# Stepwise mutation of a nanobody against a dihydroorotate dehydrogenase FAD-binding domain

The target is the FAD-binding FR-type domain of the electron transfer subunit of probable dihydroorotate dehydrogenase B (NAD(+)) from Methanocaldococcus jannaschii.

Target sequence: EKPVICRIKEIIEESPTVKTFVVDKDFDFKPGQFAMLWLPGVDEKPFGFSSKNSFSVARVGEFTKKMHELKEGDIIGVRGPYGTYFEP

Starting nanobody, numbered sequentially along the chain: QVQLVESGGGLAQAGGSLRLSCAASGRLSGIAQMAWFRQPPGKEREFVAAGSWSGDSTYYADSVKGRFTISRDNAKNTVYLQMNSLKPEDTAVYYCAAVKSVLGSRYNLDMYWGQGTQVTVSS

All structures, and all judgments of whether a mutation strengthens, weakens or preserves binding, are computed rather than measured.

Step 1. The predicted effect on affinity of mutating binder tyrosine 107 to threonine is detrimental. In CDR3, Tyr107 lies against target Gly48, Phe49, Ser50 and Ser56. Threonine keeps the main-chain hydrogen bond with Gly48 and adds a bond to the Ser56 backbone, but packs only against Ser56. In this setting, the new bond apparently does not repay the loss of the ring. The starting sequence remains the working design.

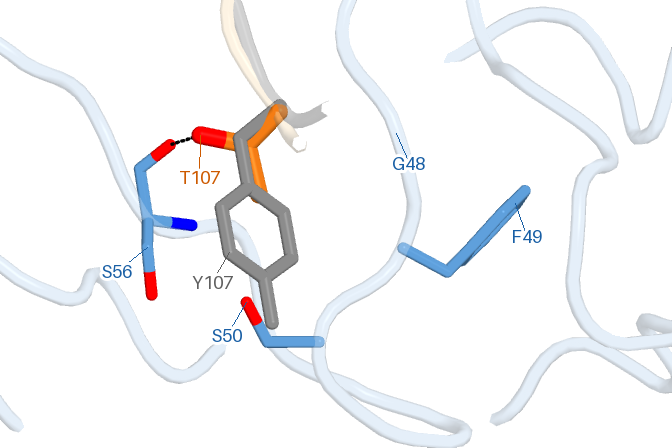
Tyrosine 107 to threonine, with the old side chain gray, the new one orange, and target Gly48, Phe49, Ser50 and Ser56 blue. The close-ups each come from a single predicted structure, whose polar contacts are dashed; only those that persist from model to model count as bonds in the text.

Step 2. The variant carrying valine 99 to leucine is predicted to bind more loosely than the working design. Either CDR3 side chain meets target Phe34, but contacts shift elsewhere. Binder Gln33 gains a hydrogen bond to target Thr84, while binder Ala50 and Ser57 lose contacts with it and binder Arg45 loses its bond to target Glu1. The longer leucine may displace the nanobody a little.

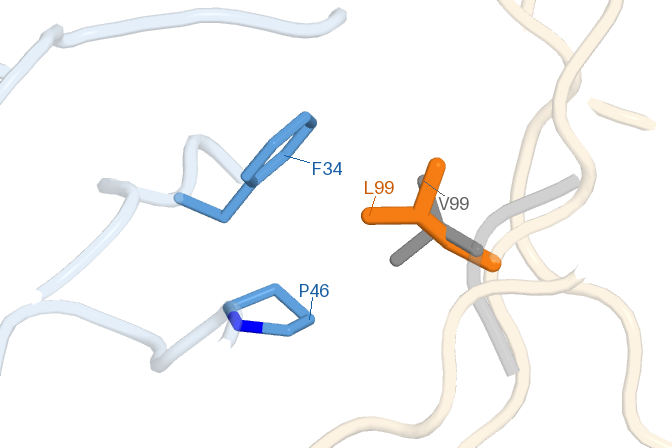
Valine 99 to leucine beside target Phe34 and Pro46.

Step 3. In this binder, methionine 111 to isoleucine boosts predicted binding. This CDR3 residue keeps its contact with target Pro46 and exchanges Phe34 for Met36. The less flexible isoleucine plausibly fits this nonpolar patch better, enough to outweigh the hydrogen bonds that binder Ser57 loses to target Thr84 and Tyr85. Ile111 enters the working design.

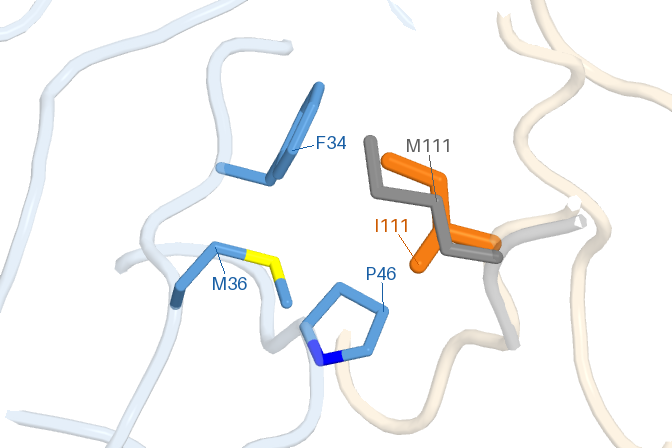
Methionine 111 to isoleucine among target Phe34, Met36 and Pro46.

Step 4. Alanine 32 to lysine is expected to leave affinity about the same. Neither CDR1 residue makes a lasting target contact, which probably explains the tolerance for a charge. Binder Tyr107 shifts from target Gly48 and Phe49 toward Val18 without evident cost. The mutation is not retained.

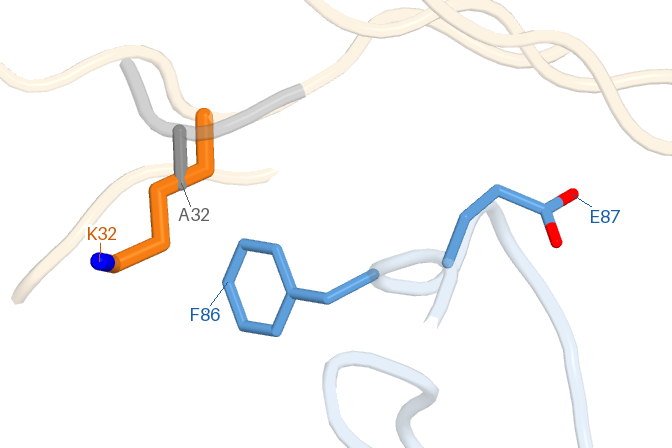
Alanine 32 to lysine, shown with target Phe86 and Glu87.

Step 5. Modelled here are tyrosine 59 to phenylalanine, tyrosine 107 to phenylalanine and isoleucine 111 to tyrosine, which together appear to impair binding severely. In the working design, CDR2 Tyr59 rests on target Gly83 and Thr84, and Ile111 on target Met36 and Pro46. The variant cannot be placed reliably, so its contacts are unknown. Crowding by a ring at 111 and loss of the hydroxyls at 59 and 107 are both possible causes.

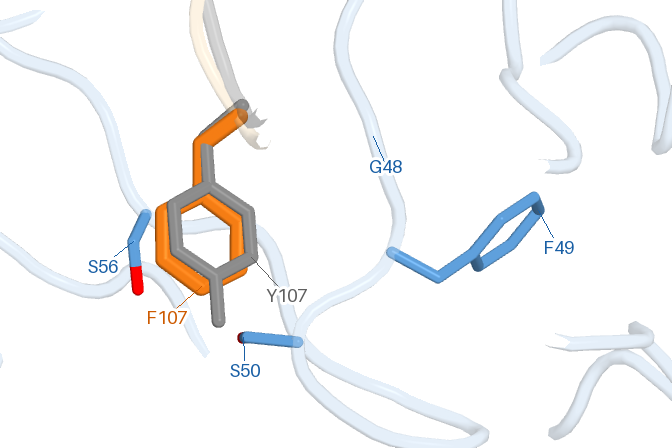
Tyrosine 107 to phenylalanine, with target Gly48, Phe49, Ser50 and Ser56.

Step 6. With serine 101 to glycine, arginine 106 to lysine and leucine 109 to isoleucine, all in CDR3, predicted binding goes down sharply. Beforehand, Ser101 has no stable partner, Arg106 touches target Phe86, and Leu109 sits among target Phe34, Pro46 and Phe47, with a main-chain bond to Pro46. No dependable complex emerges afterward. Branching next to the backbone may suit that hydrophobic site poorly, although glycine could also loosen the loop.

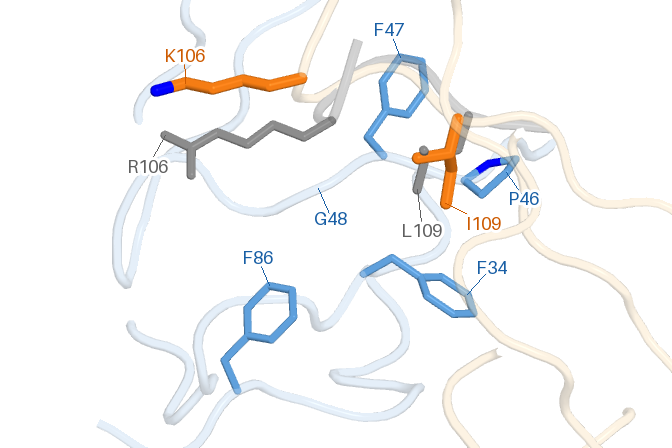
Leucine 109 to isoleucine and arginine 106 to lysine, with target Phe34, Pro46, Phe47 and Phe86.

Step 7. No appreciable effect on affinity is expected from alanine 32 to glutamine. Like lysine, glutamine finds no steady partner, which suggests that this position lies outside the interface. Binder Tyr107 again loses its packing against target Gly48 and Phe49. The working design keeps Ala32.

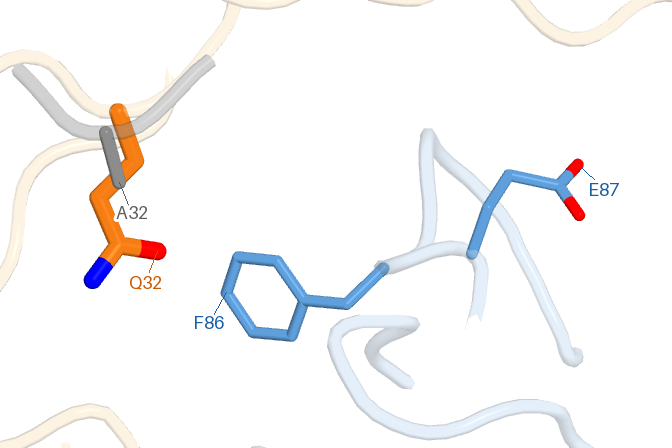
Alanine 32 to glutamine, shown with target Phe86 and Glu87.

Step 8. The variant combining serine 54 to methionine, serine 101 to leucine and asparagine 108 to aspartate is predicted to bind far more loosely. Positions 54 and 101 engage the target neither before nor after. Asp108 preserves asparagine's hydrogen bond to the backbone of target Ala58 and adds contact with target Phe47, while binder Tyr107 loses packing against target Gly48. These contacts do not explain so large a loss; a partly buried charge or exposed hydrophobic side chains might contribute.

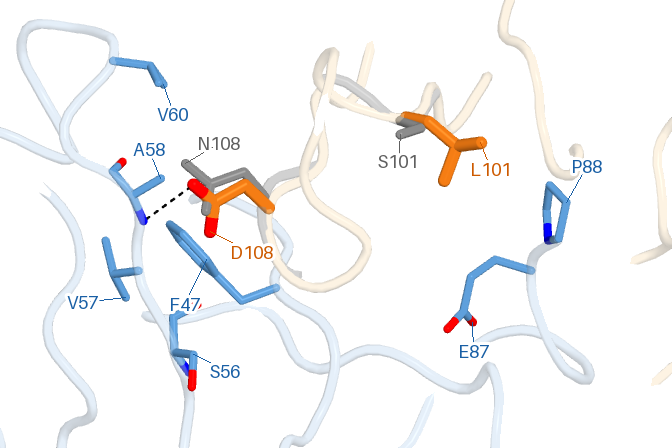
Asparagine 108 to aspartate and serine 101 to leucine, with target Phe47, Ala58 and Val60.

Step 9. In this binder, threonine 58 to isoleucine, valine 102 to leucine and isoleucine 111 to valine greatly reduce computed binding. Position 58 still only grazes target Thr84, and Leu102 improves contact with target Val60. However, the shorter Val111 no longer reaches target Met36, and binder Tyr107 loses packing along target Gly48 to Ser50. Poorer CDR3 packing is a plausible cause, though no mutation is isolated.

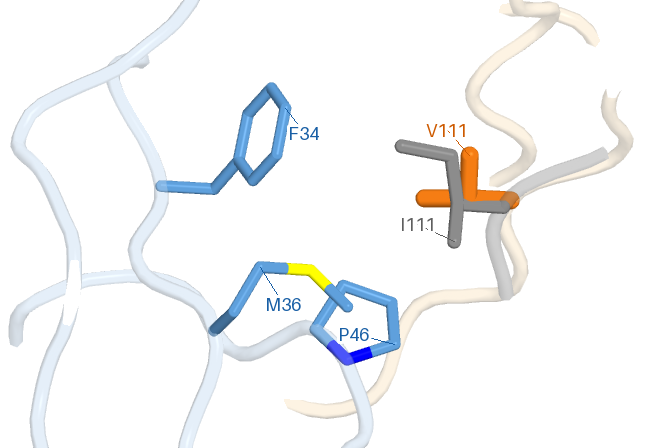
Isoleucine 111 to valine, with target Phe34, Met36 and Pro46.

Step 10. Serine 52 to alanine, tyrosine 107 to histidine and isoleucine 111 to methionine are expected to lower affinity. Position 52 stays at the margin of target Thr84. His107 keeps the main-chain bond with target Gly48 but packs only against Ser56. Met111 touches target Phe34, Met36 and Pro46, and the hydrogen bonds of binder Ser57 return. Undoing step 3 probably contributes, suggesting that shape at 111 matters beyond simply reaching Met36.

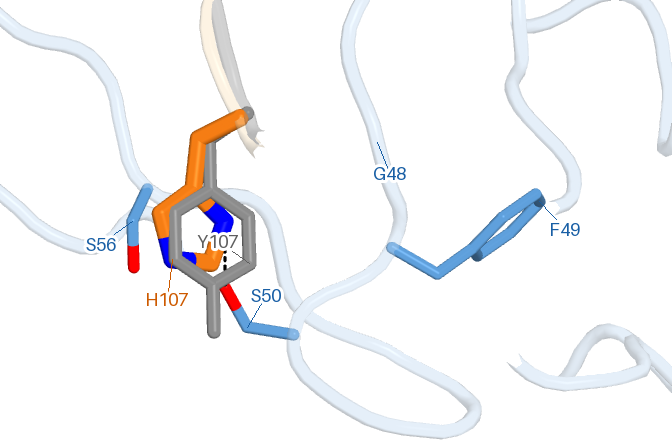
Tyrosine 107 to histidine, with target Gly48, Phe49, Ser50 and Ser56.

Step 11. The mutations modelled are alanine 50 to histidine, threonine 58 to asparagine and leucine 109 to methionine, and they appear to impair binding greatly. No trustworthy binding arrangement is found. In CDR2, Ala50 lies directly against target Gly83, where a histidine ring may lack room, while Thr58 is peripheral. Methionine may also fill the hydrophobic site of Leu109 less snugly.

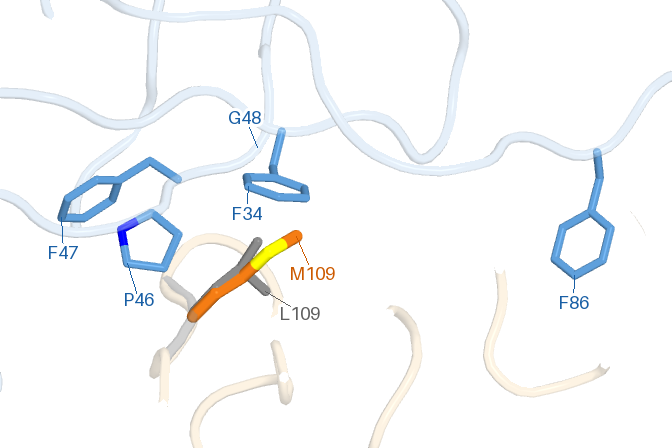
Leucine 109 to methionine, with target Phe34, Pro46 and Phe47.

Step 12. With asparagine 108 to isoleucine, leucine 109 to tyrosine and aspartate 110 to threonine, predicted binding goes down. Ile108 touches target Val57 and Ala58 but cannot make asparagine's hydrogen bond. Tyr109 extends to target Gly48 yet loses the main-chain bond with Pro46, which position 110 still only brushes. Binder framework residue Arg45 switches from target Glu1 to Arg79, and its neighbor Glu44 loses both. Broader packing seemingly fails to replace the lost polar contacts.

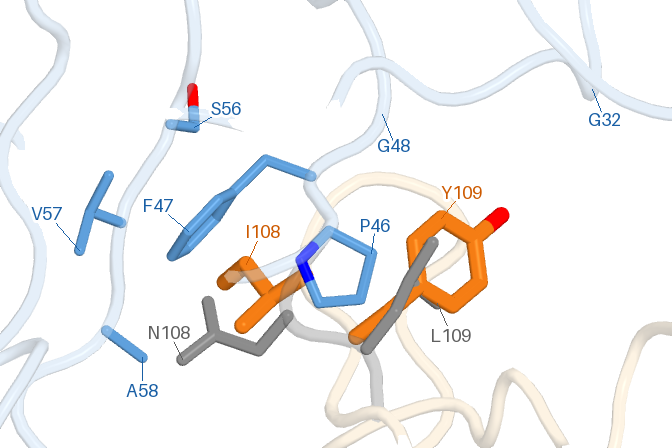
Leucine 109 to tyrosine and asparagine 108 to isoleucine, with target Pro46, Phe47, Val57 and Ala58.

Step 13. The predicted effect of serine 52 to alanine, serine 101 to threonine and asparagine 108 to glutamine is beneficial. The longer amide of Gln108 bonds to the backbone of target Ser56 as well as Ala58, and lies against Val57. Ala52 settles onto target Thr84, while Thr101 has no steady partner. Binder Asp110 gains a salt bridge with target Lys45, binder Tyr59 reaches target Tyr82, and the framework contacts shift as in step 12. Glutamine's reach is an attractive explanation, but its share cannot be separated. All three mutations join the working design.

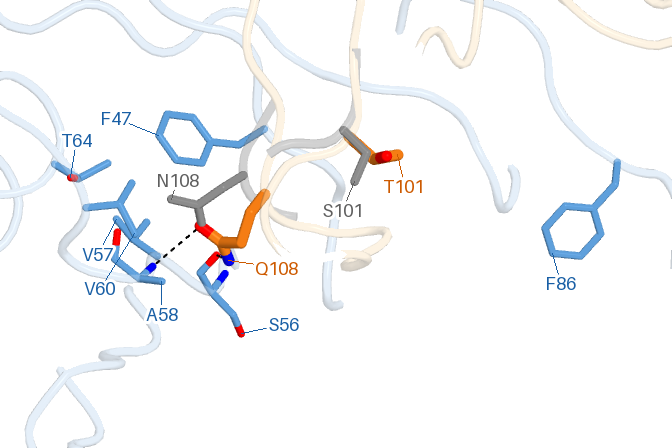
Asparagine 108 to glutamine and serine 101 to threonine, with target Ser56, Val57, Ala58 and Val60.

Step 14. The variant with glutamine 33 to tyrosine, alanine 50 to leucine and leucine 103 to phenylalanine is predicted to bind far more loosely. In the working design, CDR1 Gln33 hydrogen-bonds to target Thr84 and lies against Phe34 and Gly83. Binder Ala50 also meets Gly83, and Leu103 skims target Ala58 and Val60. The variant's position is uncertain, but larger side chains at 33 and 50 could crowd this closely approached target loop.

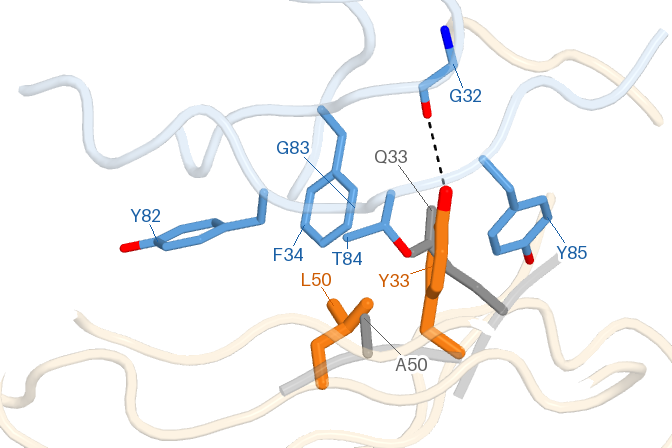
Glutamine 33 to tyrosine and alanine 50 to leucine, with target Phe34, Gly83 and Thr84.

Step 15. In this binder, arginine 106 to lysine, tyrosine 107 to arginine and leucine 109 to glycine strongly reduce predicted binding. Arg106 has only marginal contact beforehand, whereas Tyr107 rests on target Phe49 and Ser50. The new contacts cannot be established, but glycine removes the side chain that meets target Phe34, Pro46 and Phe47, probably leaving that hydrophobic site unfilled.

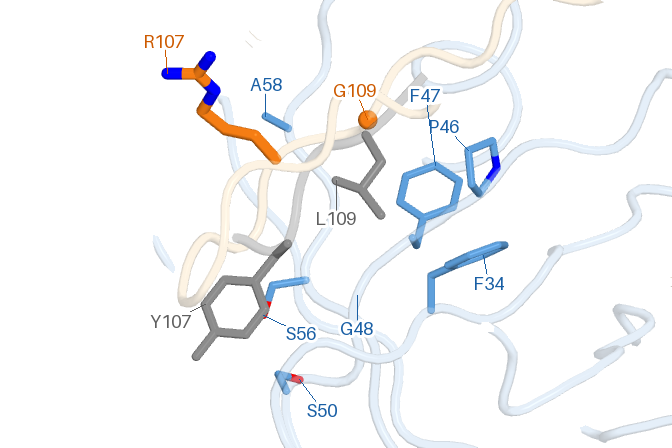
Tyrosine 107 to arginine and leucine 109 to glycine, overlaid on the earlier design's pose, with target Phe34, Pro46, Phe47 and Gly48.

Step 16. Tyrosine 59 to leucine, leucine 109 to valine and aspartate 110 to glutamate are expected to lower affinity greatly. Binder Tyr59 bonds to the backbone of target Pro81 and covers Tyr82, Gly83 and Tyr85; leucine offers neither hydroxyl nor ring. Valine shortens the hydrophobic side chain at 109, and glutamate may misalign the salt bridge with target Lys45. Without a reliable complex, each remains a possible cause.

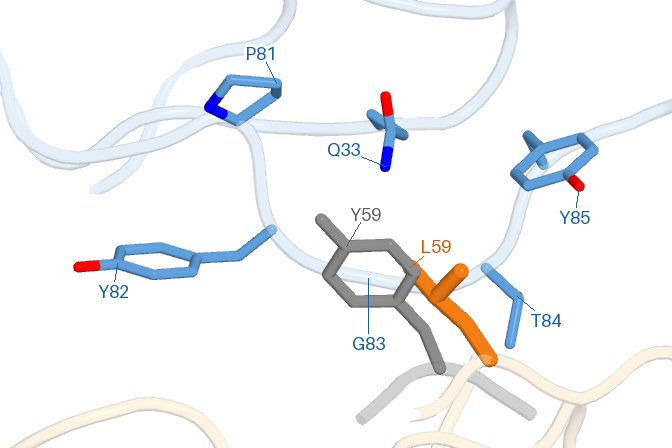
Tyrosine 59 to leucine, with target Pro81, Tyr82, Gly83 and Tyr85.

Step 17. Modelled together, serine 57 to leucine, threonine 58 to glutamine and leucine 109 to isoleucine appear to impair binding severely. Binder Ser57 contacts target Thr84 and Thr58 lies at its edge, so added bulk may disturb CDR2. As in step 6, a variant containing Ile109 cannot be positioned with confidence, which casts suspicion on that mutation without isolating it.

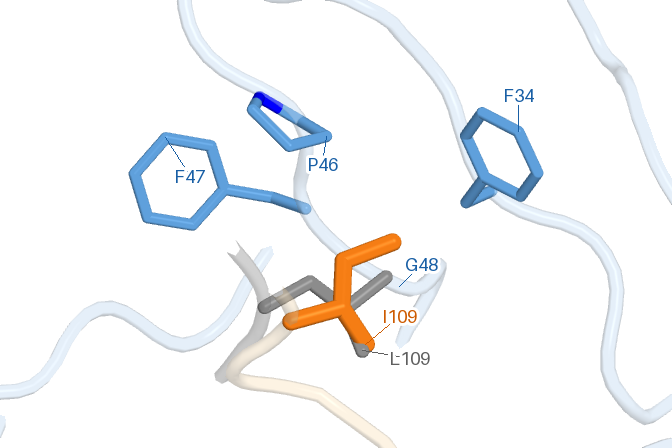
Leucine 109 to isoleucine, with target Phe34, Pro46, Phe47 and Gly48.

Step 18. With valine 99 to isoleucine, valine 102 to isoleucine and tyrosine 107 to threonine, predicted binding goes up. Ile99 retains contact with target Phe34, Ile102 just reaches target Val60, and binder Tyr59 gains target Thr84. Thr107 gives up target Phe49 and Ser50 but packs against Gly48 and keeps the main-chain bond to it. The same threonine is unfavorable in step 1. Either the isoleucines compensate, or the ring matters less now that binder Gln108 engages target Ser56; the contacts do not decide the question. All three mutations are retained.

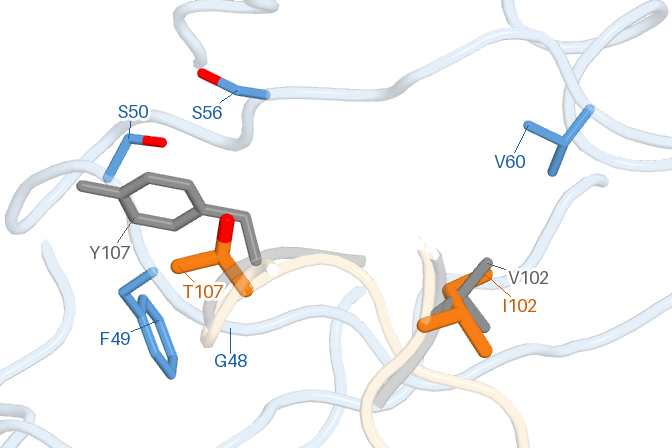
Tyrosine 107 to threonine and valine 102 to isoleucine, with target Gly48, Phe49, Ser50 and Val60.

The best design overall carries Ala52, Ile99, Thr101, Ile102, Thr107, Gln108 and Ile111. It is predicted to bind far better than the starting nanobody, and its interface is modelled with confidence.

Final sequence: QVQLVESGGGLAQAGGSLRLSCAASGRLSGIAQMAWFRQPPGKEREFVAAGAWSGDSTYYADSVKGRFTISRDNAKNTVYLQMNSLKPEDTAVYYCAAIKTILGSRTQLDIYWGQGTQVTVSS

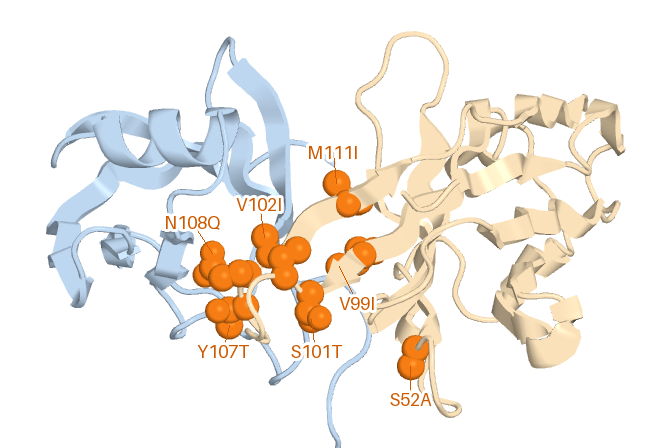
The final complex, with the target pale blue, the binder pale orange and side chains that differ from the start as orange spheres.

The predictions favor a CDR3 that combines closely fitted aliphatic side chains with hydrogen bonds to the target backbone. Leu109 sits among target Phe34, Pro46 and Phe47, and Ile111, the only improvement tested alone, covers target Met36 and Pro46. Position 99 meets target Phe34 and appears to suit valine or isoleucine better than leucine. A neutral amide at 108, glutamine in the best design, bonds to target Ser56 and Ala58, while Asp110 pairs with target Lys45. Position 107 offers its backbone to target Gly48, and its preferred side chain seems to depend on the surrounding sequence.

Against the target loop from Tyr82 to Tyr85, the predictions favor retaining a hydrogen-bonding glutamine at 33, small residues at 50 and 57, and tyrosine at 59. Position 32 tolerates the changes tried but gains nothing. The changes to avoid are replacing Leu109, adding bulk against that loop, placing aspartate or isoleucine at 108, and placing valine or tyrosine at 111, although each of these cautions rests on variants carrying several mutations.